# Substitutions in a minibinder against a carboxymuconolactone decarboxylase-like protein

The target was a carboxymuconolactone decarboxylase-like domain-containing protein from Alicyclobacillaceae, possibly a single domain of it: MTIERWWREVNELTKELIQVAAALTAGCASCLEQHVPKAREQGASDADLQEVLLLVRPVKLAATMKIDEFAENLFAQERTLLTVVSQGSGCGCGSGNCCS

The starting design was a 90-residue minibinder: SNEMDEIEDLIEKLKEKNPEVATLFDSLLIIARFYRKVAKKGDSKATKEKRKKIAKYFEESINFLKEKLKDKKDSRKTLNRIRKLMKKAQ

The two are predicted to dock like this:
Amino acid sequence: MTIERWWREVNELTKELIQVAAALTAGCASCLEQHVPKAREQGASDADLQEVLLLVRPVKLAATMKIDEFAENLFAQERTLLTVVSQGSGCGCGSGNCCS
Amino acid sequence: SNEMDEIEDLIEKLKEKNPEVATLFDSLLIIARFYRKVAKKGDSKATKEKRKKIAKYFEESINFLKEKLKDKKDSRKTLNRIRKLMKKAQ
């Protein structure tokens, strides 16, 4: 029971700004259309909303760059794996003596 | 580049001097580091477009910080220096 007093409570403005940030990060336009007005109802200024966007941008850039790098590495690994499997199913060595 | 090294140094100094907006300076630093990383990948059309987008975001963050720090003359001068360095690096 005393554990609840250990944490700082998150007010309603902060909750809506978190939802705006989540919507921006996820690319959910309908979520943004829902939560920007709610944040304004809780007192968010245009400057507050702009600040949220500016804070989200480096997170989205990081995610985009990392998923691109992951995909590029995976494509290279998949290409190497396909080469080995294809050669293995066709005897792998290319010499009729060792695999036939 | 030498320009990007100086930009990161100046951002760190501004962060120390203006703790009330430290998180925005951290975000600006991250954007600068992404610009640097993309610039190292070469000059393909796609890479140039990514750099331009990142540079636009950098400029928008600089503009916001200049308004937030409108009462801080020395910090605004440093932000103008950072802007000039970013233009030179592009």

The site was a helical stretch of the target. Its hydrophobic middle comprised Leu54, Leu55, Pro58, Leu61, Ala62 and Met65, with the charged Glu51, Arg57 and Asp68 around it. All structures and binding changes here came from computational prediction, and none was measured.

From the binder's second helix, Thr23 and Leu24 rested on target Leu55, Ser27 and Ile30 on Pro58, and Phe34, Lys37 and Val38 on Met65. From its third helix, Ile54 and Tyr57 met target Leu61, while Phe64 lay against Ala47, Gln50, Glu51 and Leu54. Binder Lys50, Glu60 and Lys68 formed salt bridges with target Asp68, Arg57 and Glu51, respectively.

Each trial was built on and compared with the baseline, meaning the best design up to that point.

## Trial 1: E60Q + S61L

Relative to the baseline, E60Q + S61L was predicted to disfavor complex formation. Binder Glu60 had formed a salt bridge with target Arg57, whereas the neutral Gln60 offered only a hydrogen bond. The binder's new Leu61 packed against target Leu54, which Ser61 had only grazed, but binder Thr23 lost touch with target Leu55. The added packing may have been too little to repay the lost charge pair.

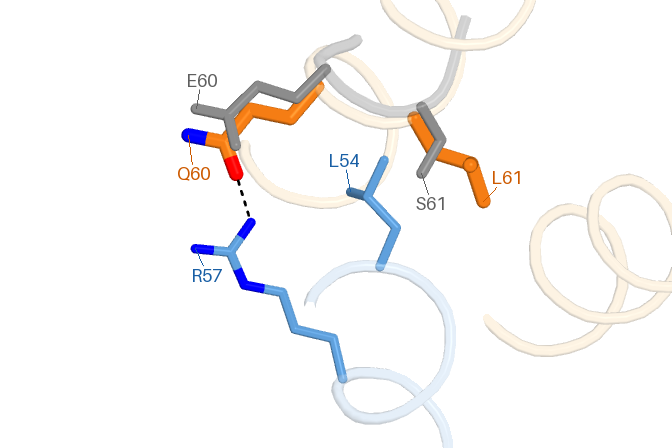
E60Q + S61L beside target Leu54 and Arg57, with old side chains in gray, new ones in orange and target residues in blue. Only one of the repeated predictions is pictured each time, with dashes for its possible hydrogen bonds; some don't hold up in repeat predictions, and the text doesn't count them.

## Trial 2: T23I + K37Y

With T23I + K37Y in place, the binder fell far short of the baseline in predicted binding. Binder Ile23 sat on target Leu55, as threonine had. In the binder's same helix, Tyr37 kept the lysine's contact with target Met65 and also reached Glu69, while binder Lys41 gained a salt bridge to target Glu72. These apparent gains did not explain the large decline.

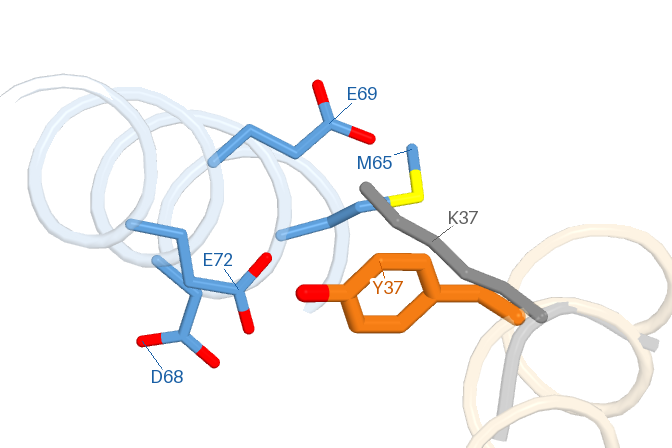
K37Y near target Met65, Asp68, Glu69 and Glu72, with the old binder laid onto the new pose.

## Trial 3: F34M + F64W

F34M + F64W loosened the binder's modelled hold on the target. Binder Met34 retained the phenylalanine's contacts with target Leu61, Ala62 and Met65 and added Pro58. Binder Trp64 covered the same patch as Phe64, from target Ala47 to Leu54. Since no partner was lost, the cost may have lain in fit: methionine is more flexible than a phenyl ring, and tryptophan is bulkier.

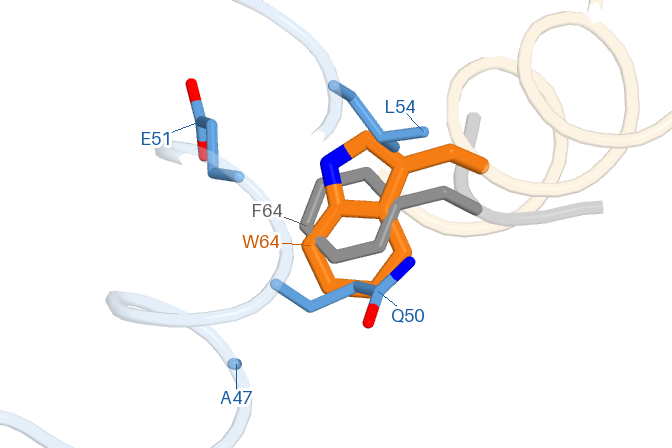
F64W against target Ala47, Gln50, Glu51 and Leu54.

## Trial 4: Y57W + F64R

Y57W + F64R appeared to strongly disfavor the modelled complex. The variant could not be placed reliably on the target, so its contacts were unknown. In the baseline, binder Tyr57 had packed against target Arg57 and Leu61, and binder Phe64 had covered the patch around target Leu54. Putting a charged arginine on that partly nonpolar surface was a plausible cause, though the larger ring at binder position 57 could also have contributed.

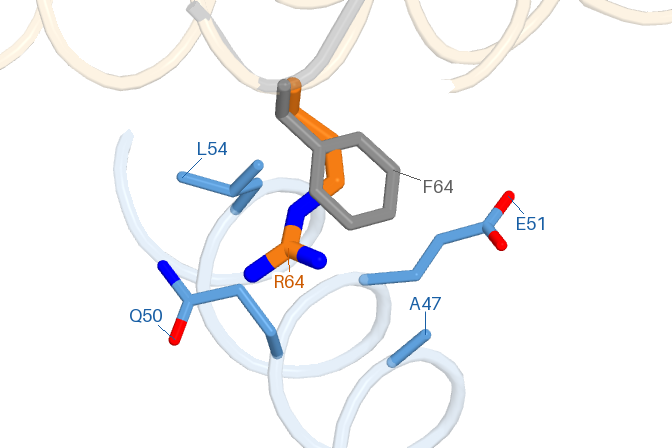
F64R near target Ala47, Gln50, Glu51 and Leu54, with the variant laid onto the earlier design's pose.

## Trial 5: L24Y + F34I

Carrying L24Y + F34I, the binder was predicted to underperform the baseline by a wide margin. Binder Tyr24 stayed on target Glu51 and Leu55 and added a hydrogen bond to Glu51. Binder Ile34, shorter than phenylalanine, still touched target Leu61 and Ala62 but no longer reached Met65. Elsewhere, binder Thr23 left target Leu55, and binder Phe64 left target Ala47 and Gln50. These scattered losses suggested that the binder sat less snugly overall.

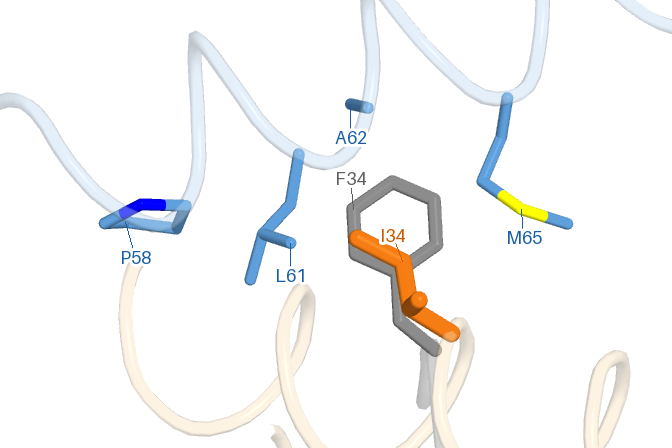
F34I beside target Pro58, Leu61, Ala62 and Met65.

## Trial 6: K50L + Y57D

After K50L + Y57D, the computed grip on the target was much looser. Binder Lys50 had paired with target Asp68, while Leu50 found no steady partner. Binder Asp57 made a salt bridge with target Arg57 but gave up the tyrosine's packing on Leu61, and binder Ser27 came off target Pro58. The new charge pair apparently could not make up for both the old one and the aromatic packing.

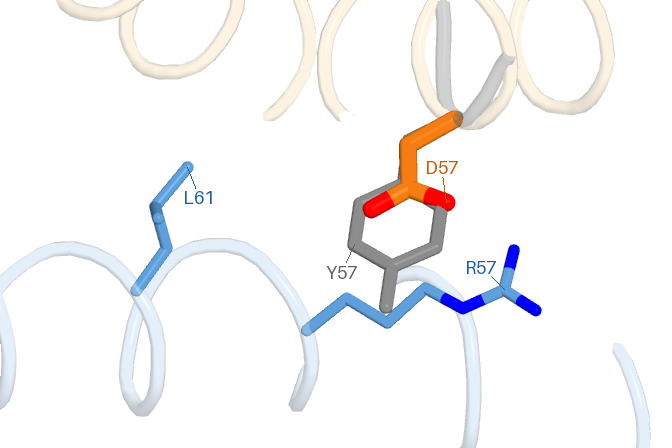
Y57D next to target Arg57 and Leu61.

## Trial 7: I31V + F64Q

Compared with the baseline, I31V + F64Q was predicted to work heavily against complex formation. No dependable bound arrangement emerged, leaving any explanation tentative. Binder Ile31 had only brushed target Pro58 and Leu61, and valine is shorter still. Glutamine at binder position 64 removed the ring that had covered target Ala47, Gln50, Glu51 and Leu54. As in trial 4, a polar residue there coincided with an uncertain pose, which hinted that the ring helped anchor the binder.

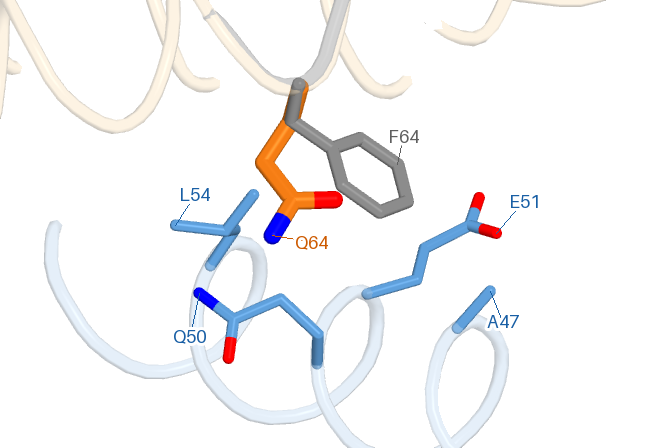
F64Q near target Ala47, Gln50, Glu51 and Leu54, with the variant laid onto the earlier design's pose.

## Trial 8: S27D + I31H

With S27D + I31H, the binder's predicted binding lagged well behind the baseline's. Binder Asp27 lay on target Pro58 as serine had, and binder His31 packed on that proline more fully than isoleucine. Binder Thr23 lost its contact with target Leu55. Proline's nonpolar ring offers no hydrogen bonds, so stripping water from a carboxylate and an imidazole to press them against it was probably costly.

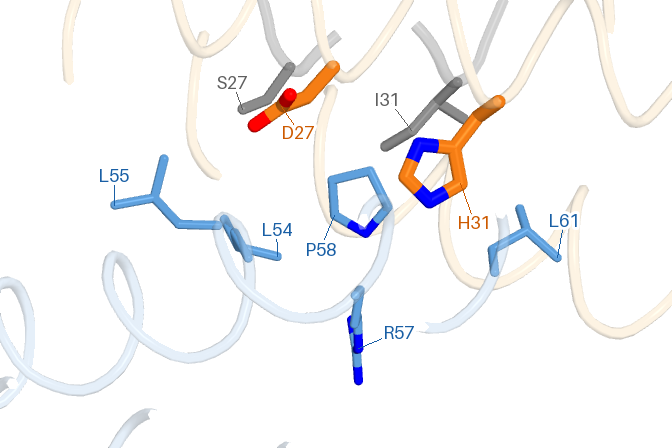
S27D + I31H facing target Leu54, Leu55, Arg57, Pro58 and Leu61.

## Trial 9: I30T + K50E

I30T + K50E left the modelled hold on the target far weaker. Binder Thr30 still touched target Pro58, though with a smaller, more polar side chain than isoleucine. Binder Glu50 lost the lysine's salt bridge to target Asp68 and merely skimmed Met65. Reversing the charge near an aspartate and thinning the nonpolar cover on the proline could each have hurt.

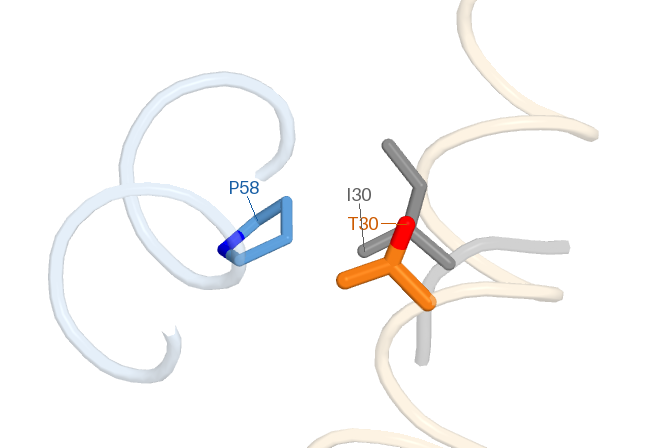
I30T beside target Pro58.

## Trial 10: K37L + E60I

Against the baseline, K37L + E60I seemed to sharply disfavor the predicted complex. The variant's position on the target was too uncertain for its contacts to be read. Binder Lys37 had lain along target Met65, and binder Glu60 had paired with target Arg57. Isoleucine cannot form that salt bridge, a possible echo of trial 1, but the leucine's part could not be separated out.

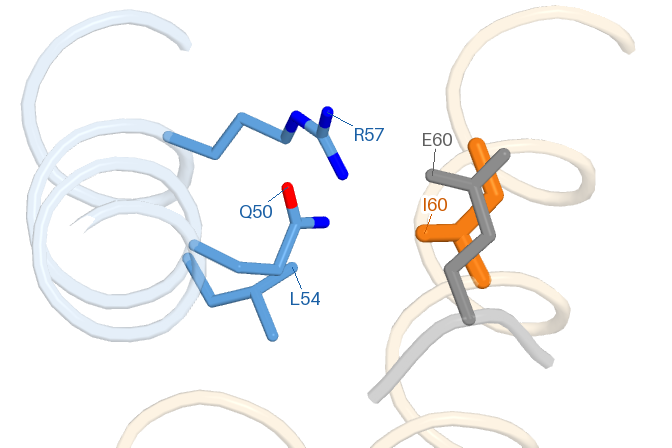
E60I near target Gln50, Leu54 and Arg57.

## Trial 11: I31L + K50Y

With I31L + K50Y in place, the binder was predicted to outperform the baseline. Binder Leu31 settled onto target Pro58, which isoleucine had hardly reached, and did so without the polarity of the earlier histidine. Binder Tyr50 exchanged the salt bridge to target Asp68 for a hydrogen bond and laid its ring on target Leu61 and Met65.

Tyrosine thus served both the hydrophobic surface and its acidic edge, which neither leucine nor glutamate had done. Binder Lys56 came close to the like-charged target Arg57, a possible cost. Both substitutions were carried forward as the new baseline.

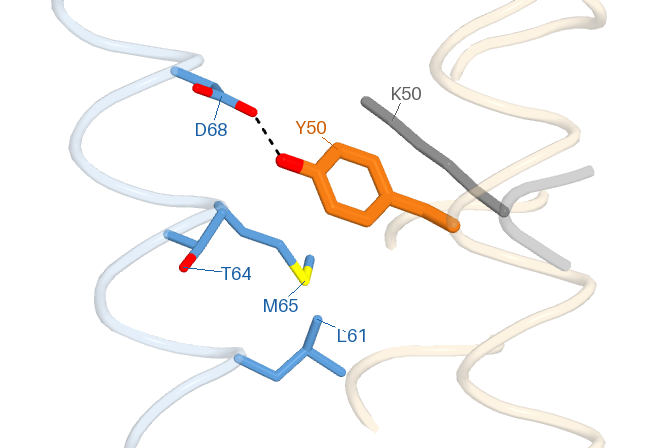
K50Y against target Leu61, Thr64, Met65 and Asp68.

## Trial 12: E60N + F64W

E60N + F64W made the computed hold much looser than the new baseline's. Binder Asn60 kept only a glancing contact with target Arg57 in place of the salt bridge. Binder Trp64 retained the phenylalanine's partners and hydrogen-bonded to target Glu51. Binder Tyr57 also regained packing on target Leu61, and binder Lys56 no longer crowded Arg57. A large loss despite these gains pointed to the missing negative charge, although tryptophan had also featured in the decline of trial 3.

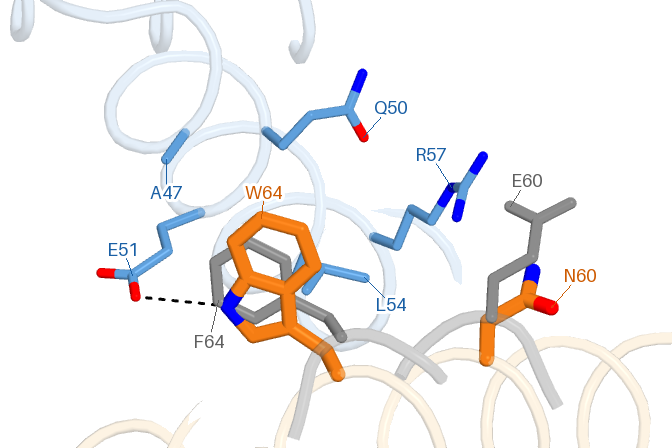
E60N + F64W near target Ala47, Gln50, Glu51, Leu54 and Arg57.

## Trial 13: I30M + E60D

Relative to the baseline, I30M + E60D was predicted to favor complex formation. Binder Met30 packed on target Pro58 as isoleucine had, and binder Phe34 now reached that proline too. Binder Asp60 preserved the salt bridge to target Arg57.

Aspartate is close in size to asparagine, so the contrast with trial 12 suggested that charge mattered more than length here. The gain may have come from methionine molding around the proline, from a shorter and less mobile acid, or from both. The pair was carried into the baseline.

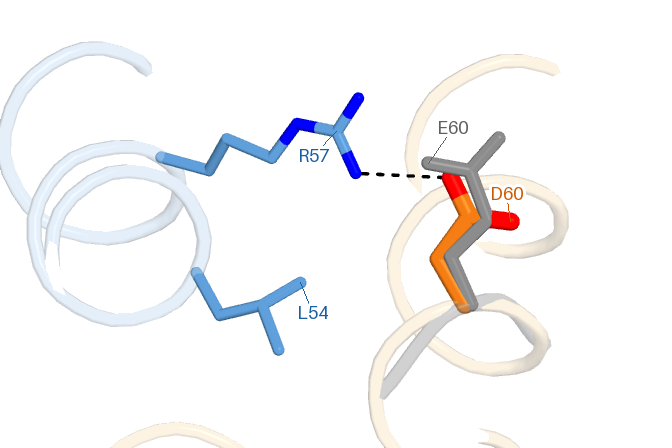
E60D beside target Leu54 and Arg57.

## Trial 14: E12K + S61I

With E12K + S61I, the binder roughly matched the baseline in predicted binding, and neither substitution was kept. Position 12, in the binder's first helix, had no steady contact as glutamate or lysine. Binder Ile61 packed on target Leu54, and binder Tyr57 picked up target Leu61. However, binder Leu24 lost target Leu54 and binder Phe34 lost Pro58, so packing seemed to have been redistributed without net benefit.

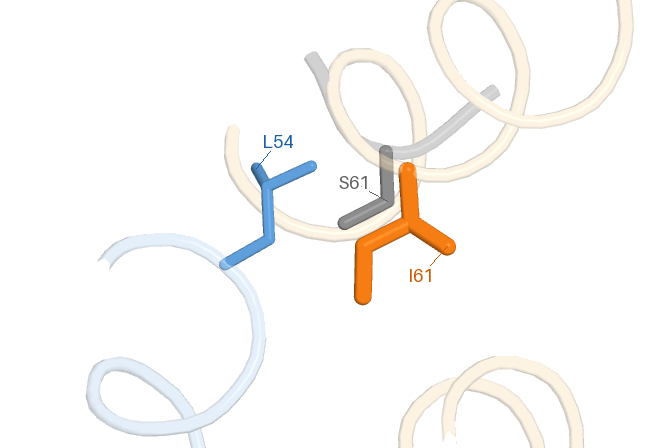
S61I next to target Leu54.

## Trial 15: Y50L + Y57W

Y50L + Y57W slackened the binder's predicted grip. Binder Tyr50 had packed on target Leu61, Thr64 and Met65 and hydrogen-bonded to Asp68, whereas Leu50 only brushed Leu61. Binder Trp57 added target Leu61 to its contact with Arg57, and binder Lys37 gained target Met65, while binder Phe34 lost target Pro58. As in trial 6, leucine engaged little from position 50, making the missing tyrosine the likelier cause.

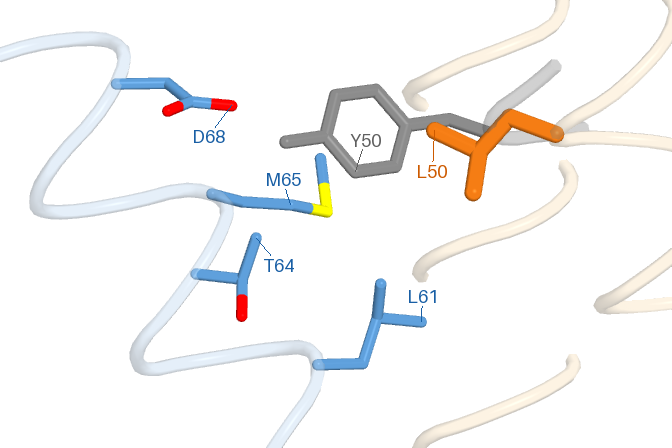
Y50L facing target Leu61, Thr64, Met65 and Asp68.

## Trial 16: E3K + A46R

E3K + A46R left predicted complex formation essentially unaffected, and the baseline stood. Binder position 3 had no lasting contact before or after. Binder Arg46 reached target Glu72, which alanine had not, and formed a salt bridge, while binder Leu24 lost target Leu54. A charge pair at the rim, probably exposed to water, may have been worth little, or the lost packing may have offset it.

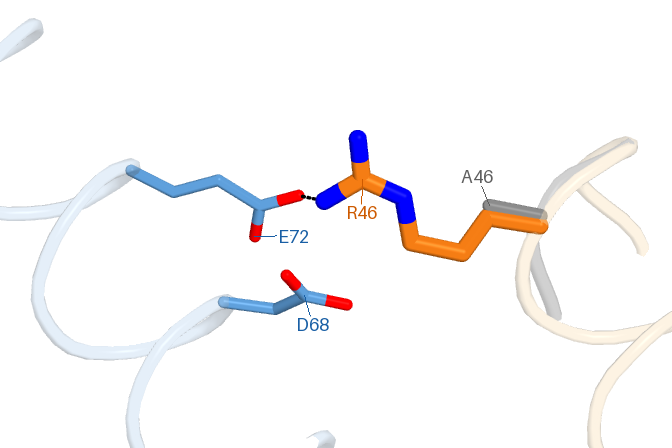
A46R near target Asp68 and Glu72.

## The final design

The best design came from trial 13 and carried I30M + I31L + K50Y + E60D. It was predicted to bind far better than the starting design, with a confidently modelled interface.

Its sequence was: SNEMDEIEDLIEKLKEKNPEVATLFDSLLMLARFYRKVAKKGDSKATKEYRKKIAKYFEDSINFLKEKLKDKKDSRKTLNRIRKLMKKAQ

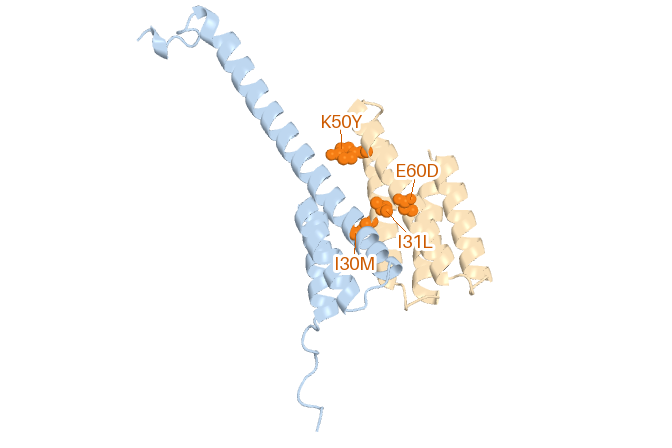
The whole final complex, with the target in pale blue, the binder in pale orange and the side chains that differ from the start as orange spheres.

## What the predictions favored

Because substitutions came in pairs, each preference remained an inference. The predictions favored nonpolar cover along the target's hydrophobic middle: binder Met30 and Leu31 on target Pro58, and binder Phe34 spanning Pro58, Leu61, Ala62 and Met65. Binder Thr23 and Leu24 on target Leu55, Ile54 on target Leu61 and Tyr57 on target Arg57 completed the surface.

At one end, they favored binder Phe64 over the patch from target Ala47 to Leu54. At the other, they favored binder Tyr50, with its ring on target Leu61, Thr64 and Met65 and a hydrogen bond to Asp68. Between them, they favored an acid at binder position 60, aspartate in the best design, to pair with target Arg57.

They argued against a neutral residue at binder position 60, new polar groups against target Pro58, leucine or glutamate at binder position 50, and the replacements tried for binder Phe34, Lys37, Tyr57 and Phe64. Extra bulk at binder position 61, a salt bridge at the rim and charge reversals in the first helix brought no predicted gain.